Editing a minibinder against a DUF1439 protein

The target was the DUF1439 domain-containing protein from Comamonas sp. SCN 65-56.

Target sequence: MGVHAADGADAGEAGAAPTLTFTLAQMQALVDPHFPAEEGVAGVVALELQAPRLHLLPEINKLGAVQQARVRAPQSDRWFDARFDLRFALRYEDVDHALYATHLDITAMQLGGLKGQTVDILRQYVSGWLQLSLVEVALYRLSQADLRRMALFGMEPGPITVTDDGVRVALVVKRP

Starting binder sequence: RRRRRRNFYFFRYIFRSFLEDALNDPSGEGRRFLRYLPRALQIAANGGSDDDLDRLFREFRRR

Folding the sequences together gives this model.
């Protein structure tokens, strides 16, 4: 009964397939507690990161993030404002039952006080190294209750769709 | 040791992984980039001119 408690009980031709939906606000709430955060390489650069602001890109089935930051060179006592625009696809990982950001890309970058040409060169290097890292980020973990109900009724996560309202994960019949 | 799988500390680790990958790049270009990054930021911090940044860019693009 769990997977079709609301929609799946309808046996008509127009019956809706069961889905899990996750709002942008739910995903943002998982990100926020880990910020502000400090990162960097000693002697090279210091970063002070604010919580990224997530947004939906349904036309390309992706999510974006706007990462505000402050940057400081080790020989300076001044911080500059920085902004990194990120874009990524979604993937479900069965091992830890979570949605992951994958194929991360930097689509835009701003550094206060630097010329656009300087920023473009830096963005090229950053984007190149980011793609080489093959880094994935957990965005949302399924609840234990949802996992138990899906297992009981033989369902598993299927295709992931980014919509105007959030993220929808279709549920499909688990094969034996 | 306990894994914190639900947190998004990973966004902070994107930048750390990027910087470490640049430091460890066997071609040396990553380390070269990291030498110029703080210099560009310092020029900006000191109110440097467009000429100062252009000079830095020319130096960076030389081999």
């Amino acid at each position: 009964m769990g997977v079709h408690a609301a929609d799946g009980a309808d046996a008509g031709e127009a019956g809706a397939a069961p889905t899990l939906t996750f709002t942008l606000a739910q995903m943002q709430a998982l990100v926020d507690p880990h910020f502000p955060a400090e990162e960097g390489v000693a002697g090279v650069v210091a970063l002070e990161l604010q919580a990224p602001r997530l947004h939906l890109l349904p036309e390309i089935n992706k999510l974006g993030a706007v990462q505000q930051a402050r940057v400081r060179a080790p020989q300076s006592d001044r911080w500059f404002d920085a902004r990194f625009d990120l874009r990524f696809a979604l993937r479900y990982e069965d091992v830890d039952h979570a949605l992951y950001a994958t194929h991360l890309d930097i689509t835009a970058m701003q550094l206060g006080g630097l010329k656009g040409q300087t920023v473009d060169i830096l963005r090229q290097y950053v984007s190149g190294w980011l793609q080489l890292s093959l880094v994935e980020v957990a965005l949302y973990r399924l609840s234990q209750a949802d996992l138990r109900r899906m297992a009981l009724f033989g369902m598993e996560p299927g295709p992931i769709t980014v919509t105007d309202d959030g993220v929808r994960v279709a549920l499909v019949v688990k094969r034996p | 040791r306990r894994r914190r799988r639900r947190n998004f500390y990973f966004f902070r680790y994107i930048f750390r992984s990027f910087l470490e990958d640049a430091l460890n790049d066997p071609s040396g270009e990553g380390r070269r980039f990291l030498r110029y990054l703080p210099r560009a930021l310092q020029i900006a911090a000191n109110g440097g001119s467009d000429d100062d940044l252009d000079r830095l860019f020319r130096e960076f693009r030389r081999r």

All structures and binding effects described here were predicted by computation, and none were measured.

Step 1. Grafting glutamine in place of Arg4 and asparagine in place of Leu37 onto the starting binder loosened its predicted grip. Arg4 had no steady partner, whereas Leu37, in the second helix, rested on the target's Val45 and Leu122. The variant could not be placed reliably, but a polar amide probably suited that greasy patch poorly. Neither edit was kept.

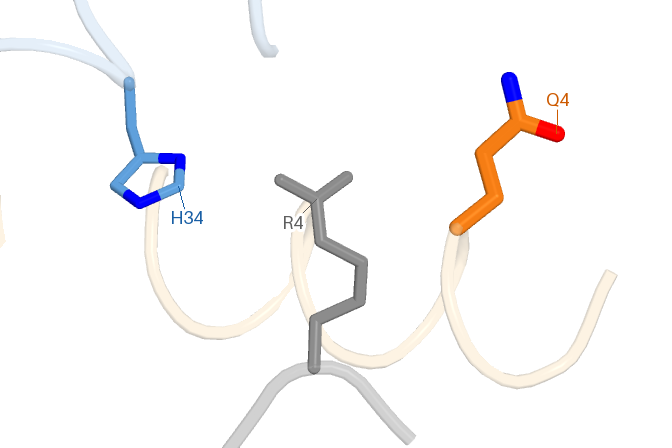
Glutamine (orange) in place of Arg4 (gray), overlaid on the earlier pose, with target His34 in blue. Only one of the repeated predictions is pictured each time, with dashes for its possible hydrogen bonds; the description keeps to bonds found in a majority of the models.

Step 2. In a word, the prediction for serine in place of Asn7 and leucine in place of Ile14 was neutral. Loop position 7 only grazed the target either way. In the first helix, Ile14 had sat against target Leu104 and Val137, while leucine brushed Leu86 and Leu130; staying hydrophobic may have been enough. The starting design was retained.

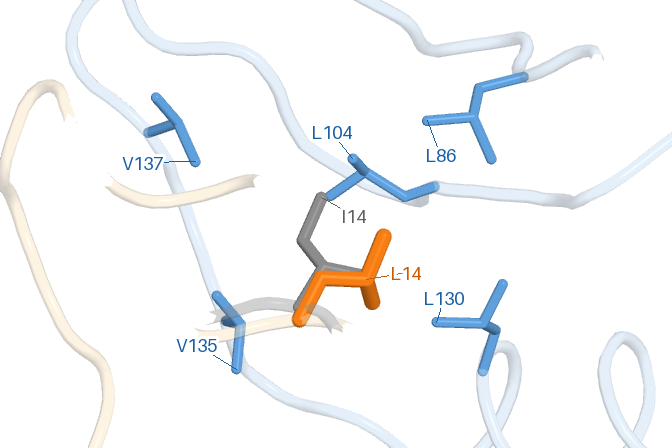
Leucine in place of Ile14, among target Leu86, Leu104, Leu130 and Val137.

Step 3. Within the binder, arginine in place of Phe10 and isoleucine in place of Leu41 decreased predicted affinity. Phe10, in the opening loop, had met target Val137, and Leu41, in the second helix, had nestled against target Val71, Ala73 and Phe80. No dependable pose emerged, so either the added charge or the altered branching could have disturbed hydrophobic packing. Both edits were dropped.

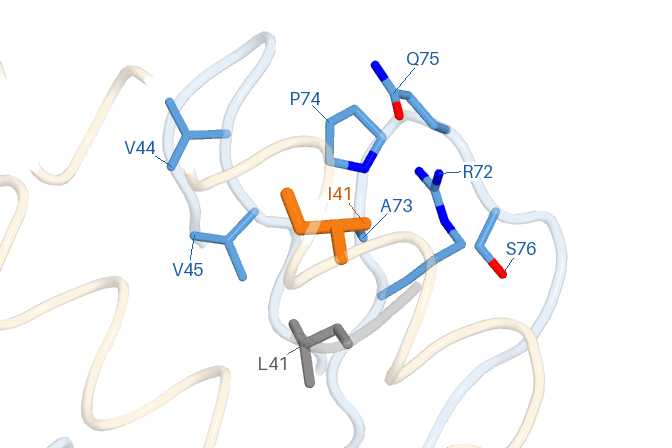
Isoleucine in place of Leu41, overlaid on the earlier pose near target Val45, Ala73 and Pro74.

Step 4. For the variant with phenylalanine in place of Leu23 and isoleucine in place of Leu53, computed binding strength persisted at about the same level. Leu23, in the first helix, had touched target Val41, and Leu53, in the third, target Leu114. Both edits preserved hydrophobic character, but the new contacts were uncertain, and neither was carried forward.

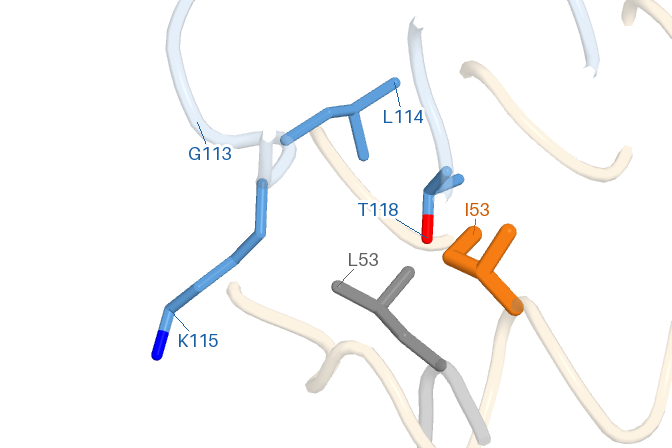
Isoleucine in place of Leu53, beside target Leu114, Lys115 and Thr118.

Step 5. In silico, asparagine in place of Phe8 and glutamate in place of Leu37 were expected to lower affinity. Loop residue Phe8 had lain against target Leu30, Val31, Ala138 and Leu139, with a backbone hydrogen bond to His34. The variant's placement was unreliable, but both edits made hydrophobic contact positions polar, and a charge facing target Val45 and Leu122 was plausibly costly. Both were discarded.

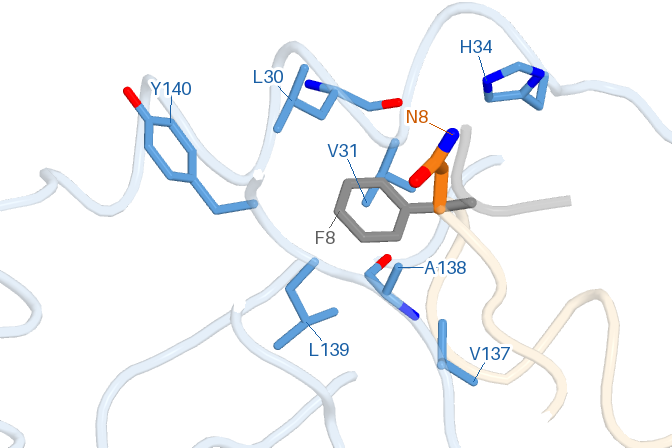
Asparagine in place of Phe8, overlaid on the earlier pose near target Leu30, Val31, His34 and Leu139.

Step 6. Phenylalanine in place of Ala40 and leucine in place of Phe60, when put into the best design so far, left predicted binding about where it was. Position 40, in the second helix, traded a glancing contact with target Leu114 for one with Leu122. In the third helix, leucine only skimmed target Tyr125, where Phe60 had packed. Added contacts elsewhere, including binder Leu41 with target Val45, may have compensated. The pair was not adopted.

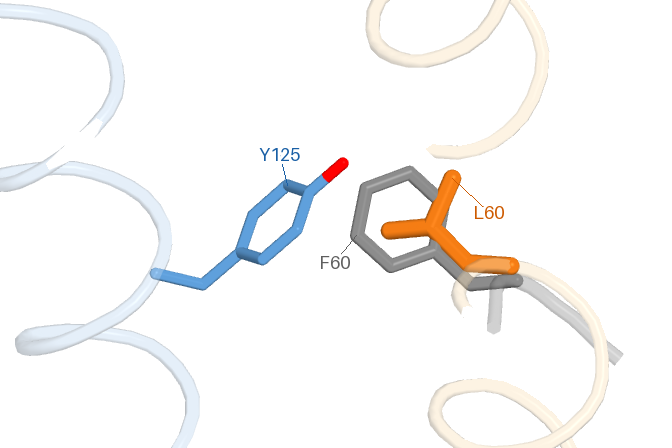
Leucine in place of Phe60 beside target Tyr125, with the old binder overlaid on the new pose.

Step 7. Grafting tyrosine in place of Phe15 and isoleucine in place of Phe60 onto the best design so far left its modelled grip essentially unchanged. Phe15, in the first helix, had occupied a site lined by target Leu47, Leu49, Gln67 and Phe84. Tyrosine preserved the aromatic ring, but no trustworthy pose showed where its hydroxyl went or whether isoleucine reached target Tyr125. The starting design stayed.

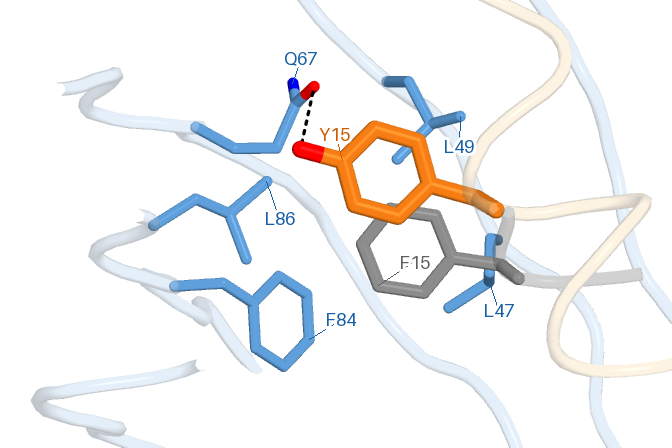
Tyrosine in place of Phe15, among target Leu47, Leu49, Gln67 and Phe84.

Step 8. Summed up in a word, leucine in place of Phe8 with valine in place of Ile14 was predicted to be neutral. Leucine gave up the ring's broad packing and merely brushed target Val137 and Ala138, while valine still met target Leu104 and Val137. This suggested that Phe8 mattered less than its contacts implied. Neither edit was retained.

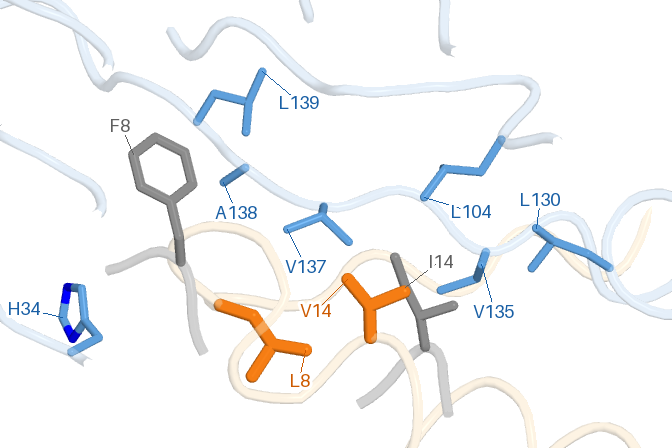
Leucine in place of Phe8 and valine in place of Ile14, near target Leu104, Val137 and Ala138.

Step 9. Within the binder, glycine in place of Ala40 and lysine in place of Asp50 decreased computed affinity. Asp50, in the third helix, had lain against target Lys115, so lysine may have been repelled. Glycine tends to destabilize helices and may have loosened the second one. Without a reliable pose, both explanations stayed tentative, and the edits were dropped.

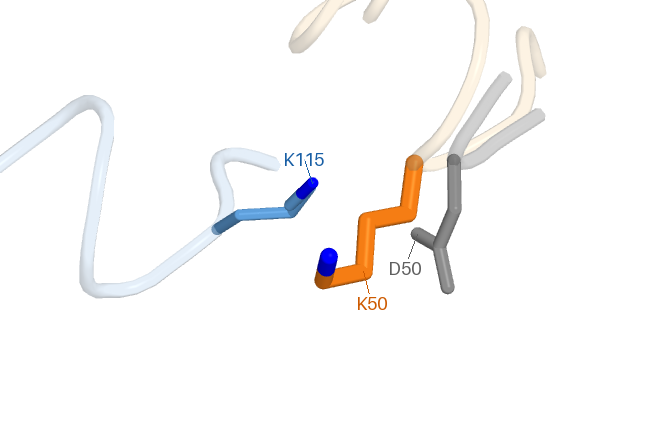
Lysine in place of Asp50, overlaid on the earlier pose beside target Lys115.

Step 10. For the variant with tryptophan in place of Phe15 and phenylalanine in place of Leu19, predicted binding strength grew greatly. Tryptophan kept the packing against target Leu47, Leu49 and Phe84, reached Glu39 and Val126, and hydrogen-bonded to Gln67, which a phenylalanine ring cannot do. One helical turn along, Phe19 kept target Gly40, Val41 and Val45 and added Glu39 and Leu47. The larger side chains probably filled this mostly hydrophobic site better, although their contributions could not be separated. Both entered the best design so far.

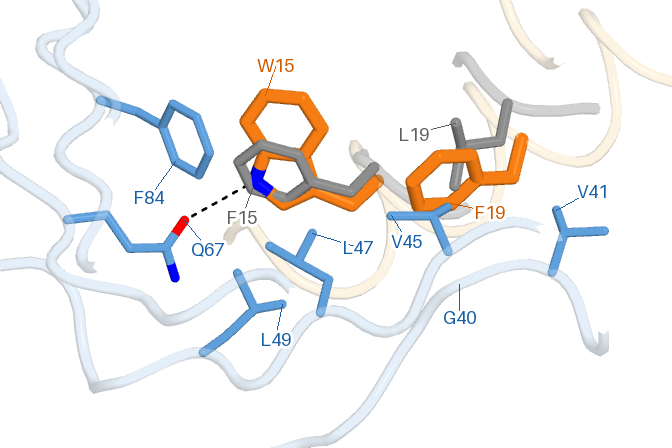
Tryptophan in place of Phe15 and phenylalanine in place of Leu19, with target Val41, Leu47, Gln67 and Phe84.

Step 11. In silico, proline in place of Trp15 and glutamate in place of Leu34 were expected to lower affinity sharply. Proline removed the large ring and its hydrogen bond and probably distorted the first helix. Glutamate put a charge where Leu34, in the second helix, had met target Val44. The variant could not be positioned with confidence and was discarded.

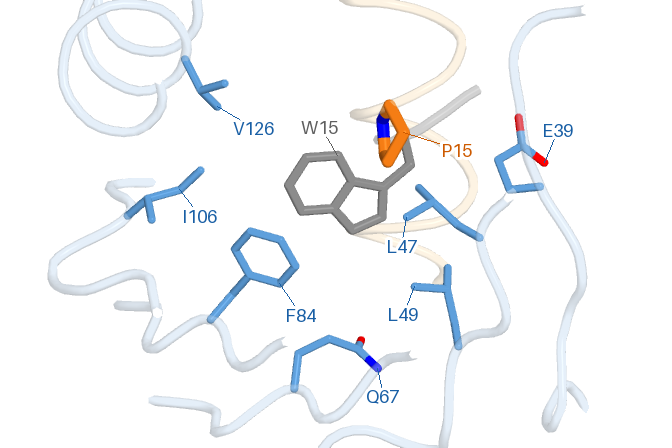
Proline in place of Trp15, among target Leu47, Leu49, Gln67 and Phe84.

Step 12. Isoleucine in place of Arg16 and threonine in place of Leu53, when put into the best design so far, shifted predicted binding unfavorably. Arg16, in the first helix, had formed a salt bridge with target Glu39, which isoleucine scarcely reached. Threonine actually packed more closely against target Thr118 than leucine had, so the lost charge pair seemed the likelier cause. Neither edit was kept.

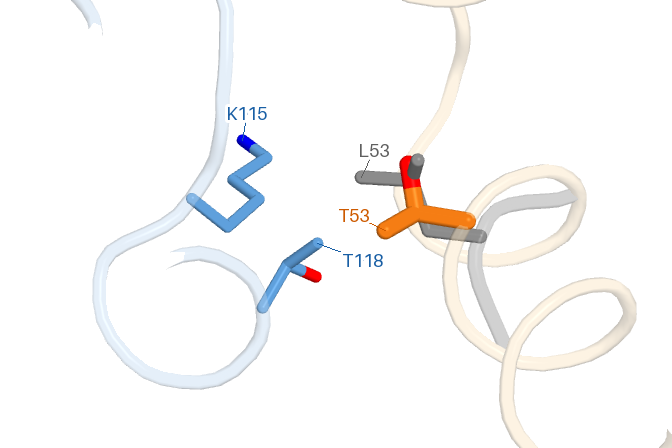
Threonine in place of Leu53, beside target Lys115 and Thr118.

Step 13. Grafting proline in place of Phe10 and methionine in place of Trp15 onto the best design so far loosened its predicted grip. Phe10 had by now settled against target Val31 and Leu139, contacts that proline lost. Methionine still met target Leu47, Leu49 and Phe84 but made no hydrogen bond to Gln67, and binder Arg12 lost its salt bridge to target Glu39. New backbone hydrogen bonds from binder Tyr9 apparently did not make up the difference, and the pair was dropped.

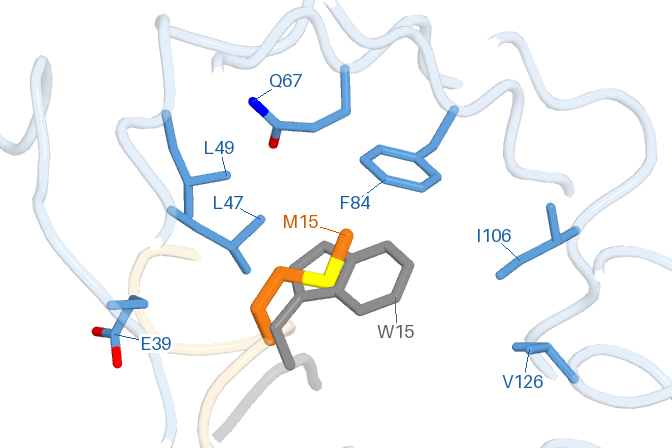
Methionine in place of Trp15, among target Leu47, Leu49, Gln67 and Phe84.

Step 14. In a word, the prediction for alanine in place of Arg6 and asparagine in place of Leu37 was worse. Loop residue Arg6 had packed against target Tyr100 and formed a salt bridge with Glu93; alanine instead made backbone hydrogen bonds to target Glu136 and Ala138. Asparagine kept target Leu122 but lost Val45. As in steps 1 and 5, a polar residue at binder position 37 accompanied a decline, though never as the sole edit. Both edits were set aside.

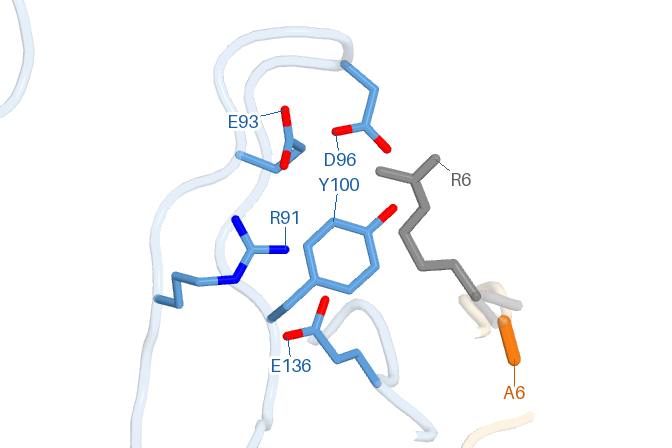
Alanine in place of Arg6, near target Glu93, Tyr100 and Glu136.

Step 15. Within the binder, methionine in place of Arg3 and serine in place of Trp15 decreased modelled affinity. Loop position 3 had little contact to lose. Serine, small and polar, only grazed target Glu39, Leu47 and Leu49, probably leaving the tryptophan's site underfilled. The best design so far was unchanged.

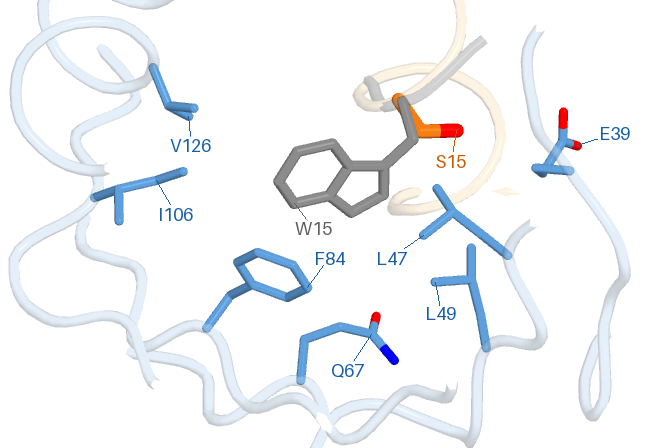
Serine in place of Trp15, among target Glu39, Leu47, Leu49 and Gln67.

Step 16. For the variant with aspartate in place of Asn7 and serine in place of Asp21, predicted binding strength grew substantially. Asp21, in the first helix, had touched and hydrogen-bonded to target Trp129. Serine stayed against that residue, bonded to its backbone and also met target Ser133, suggesting that a small, uncharged side chain fitted more comfortably. Asp7 had no steady contact, but nearby binder Tyr9 gained packing against target Ala138 and Leu139, so the loop edit may have helped indirectly. Both were carried forward.

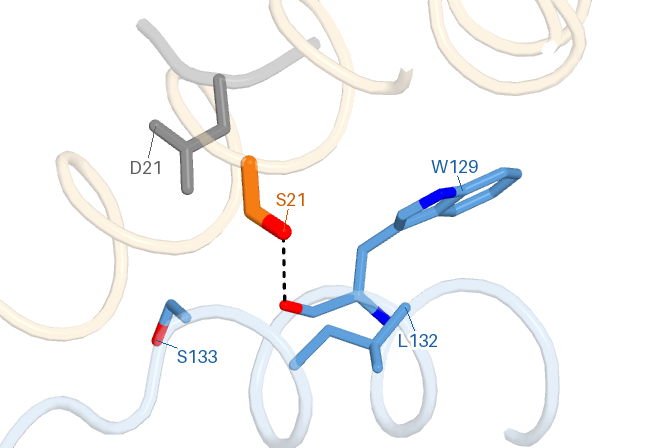
Serine in place of Asp21, beside target Trp129, Leu132 and Ser133.

Step 17. In silico, serine in place of Pro38 and tyrosine in place of Phe57 were expected to lower affinity. In the second helix, serine gained a hydrogen bond to the backbone of target Val44 but lost Pro74. In the third, tyrosine met target Gln117 and Ile121 instead of Thr118 and Leu122. The binder's pose also shifted, and its Tyr9 lost the packing just gained, so the cause was hard to localize. Neither edit was kept.

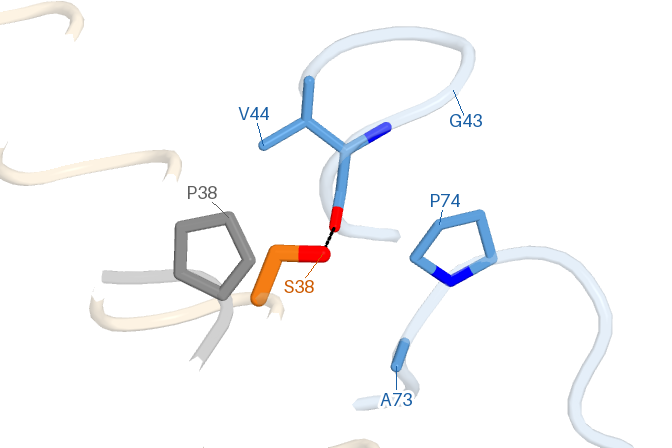
Serine in place of Pro38, near target Val44, Ala73 and Pro74.

The best design overall came from step 16 and was predicted, with a confidently modelled interface, to bind far better than the start. It carried aspartate in place of Asn7, tryptophan in place of Phe15, phenylalanine in place of Leu19 and serine in place of Asp21.

Final binder sequence: RRRRRRDFYFFRYIWRSFFESALNDPSGEGRRFLRYLPRALQIAANGGSDDDLDRLFREFRRR

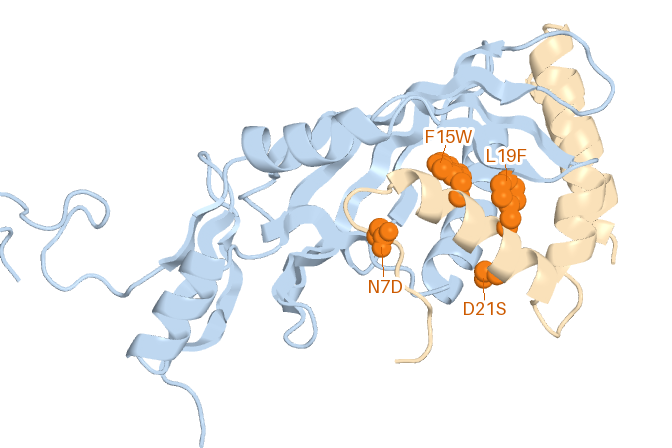
The final complex, with the target pale blue, the binder pale orange and side chains that differ from the start as orange spheres.

Because edits always came in pairs, the preference at any one position remained an inference. The predictions favored large aromatic residues on the binder's first helix: Trp15 against target Leu47, Leu49 and Phe84, with a hydrogen bond to Gln67, and Phe19 against target Val41, Val45 and Leu47. They also favored a positive charge at binder position 16, facing target Glu39, and a small polar residue at 21, beside target Trp129. Binder Phe11, Arg12, Phe18 and Phe33 carried much of the remaining interface but were never varied.

Elsewhere in the binder, the predictions favored keeping Phe10, Leu37, Pro38, Leu41 and Phe57 against a largely hydrophobic surface, while positions 8, 14 and 60 tolerated other hydrophobic side chains. They disfavored proline or other nonaromatic residues at 15, polar or charged residues at 34 and 37, and possibly glycine at 40 or a positive charge at 50.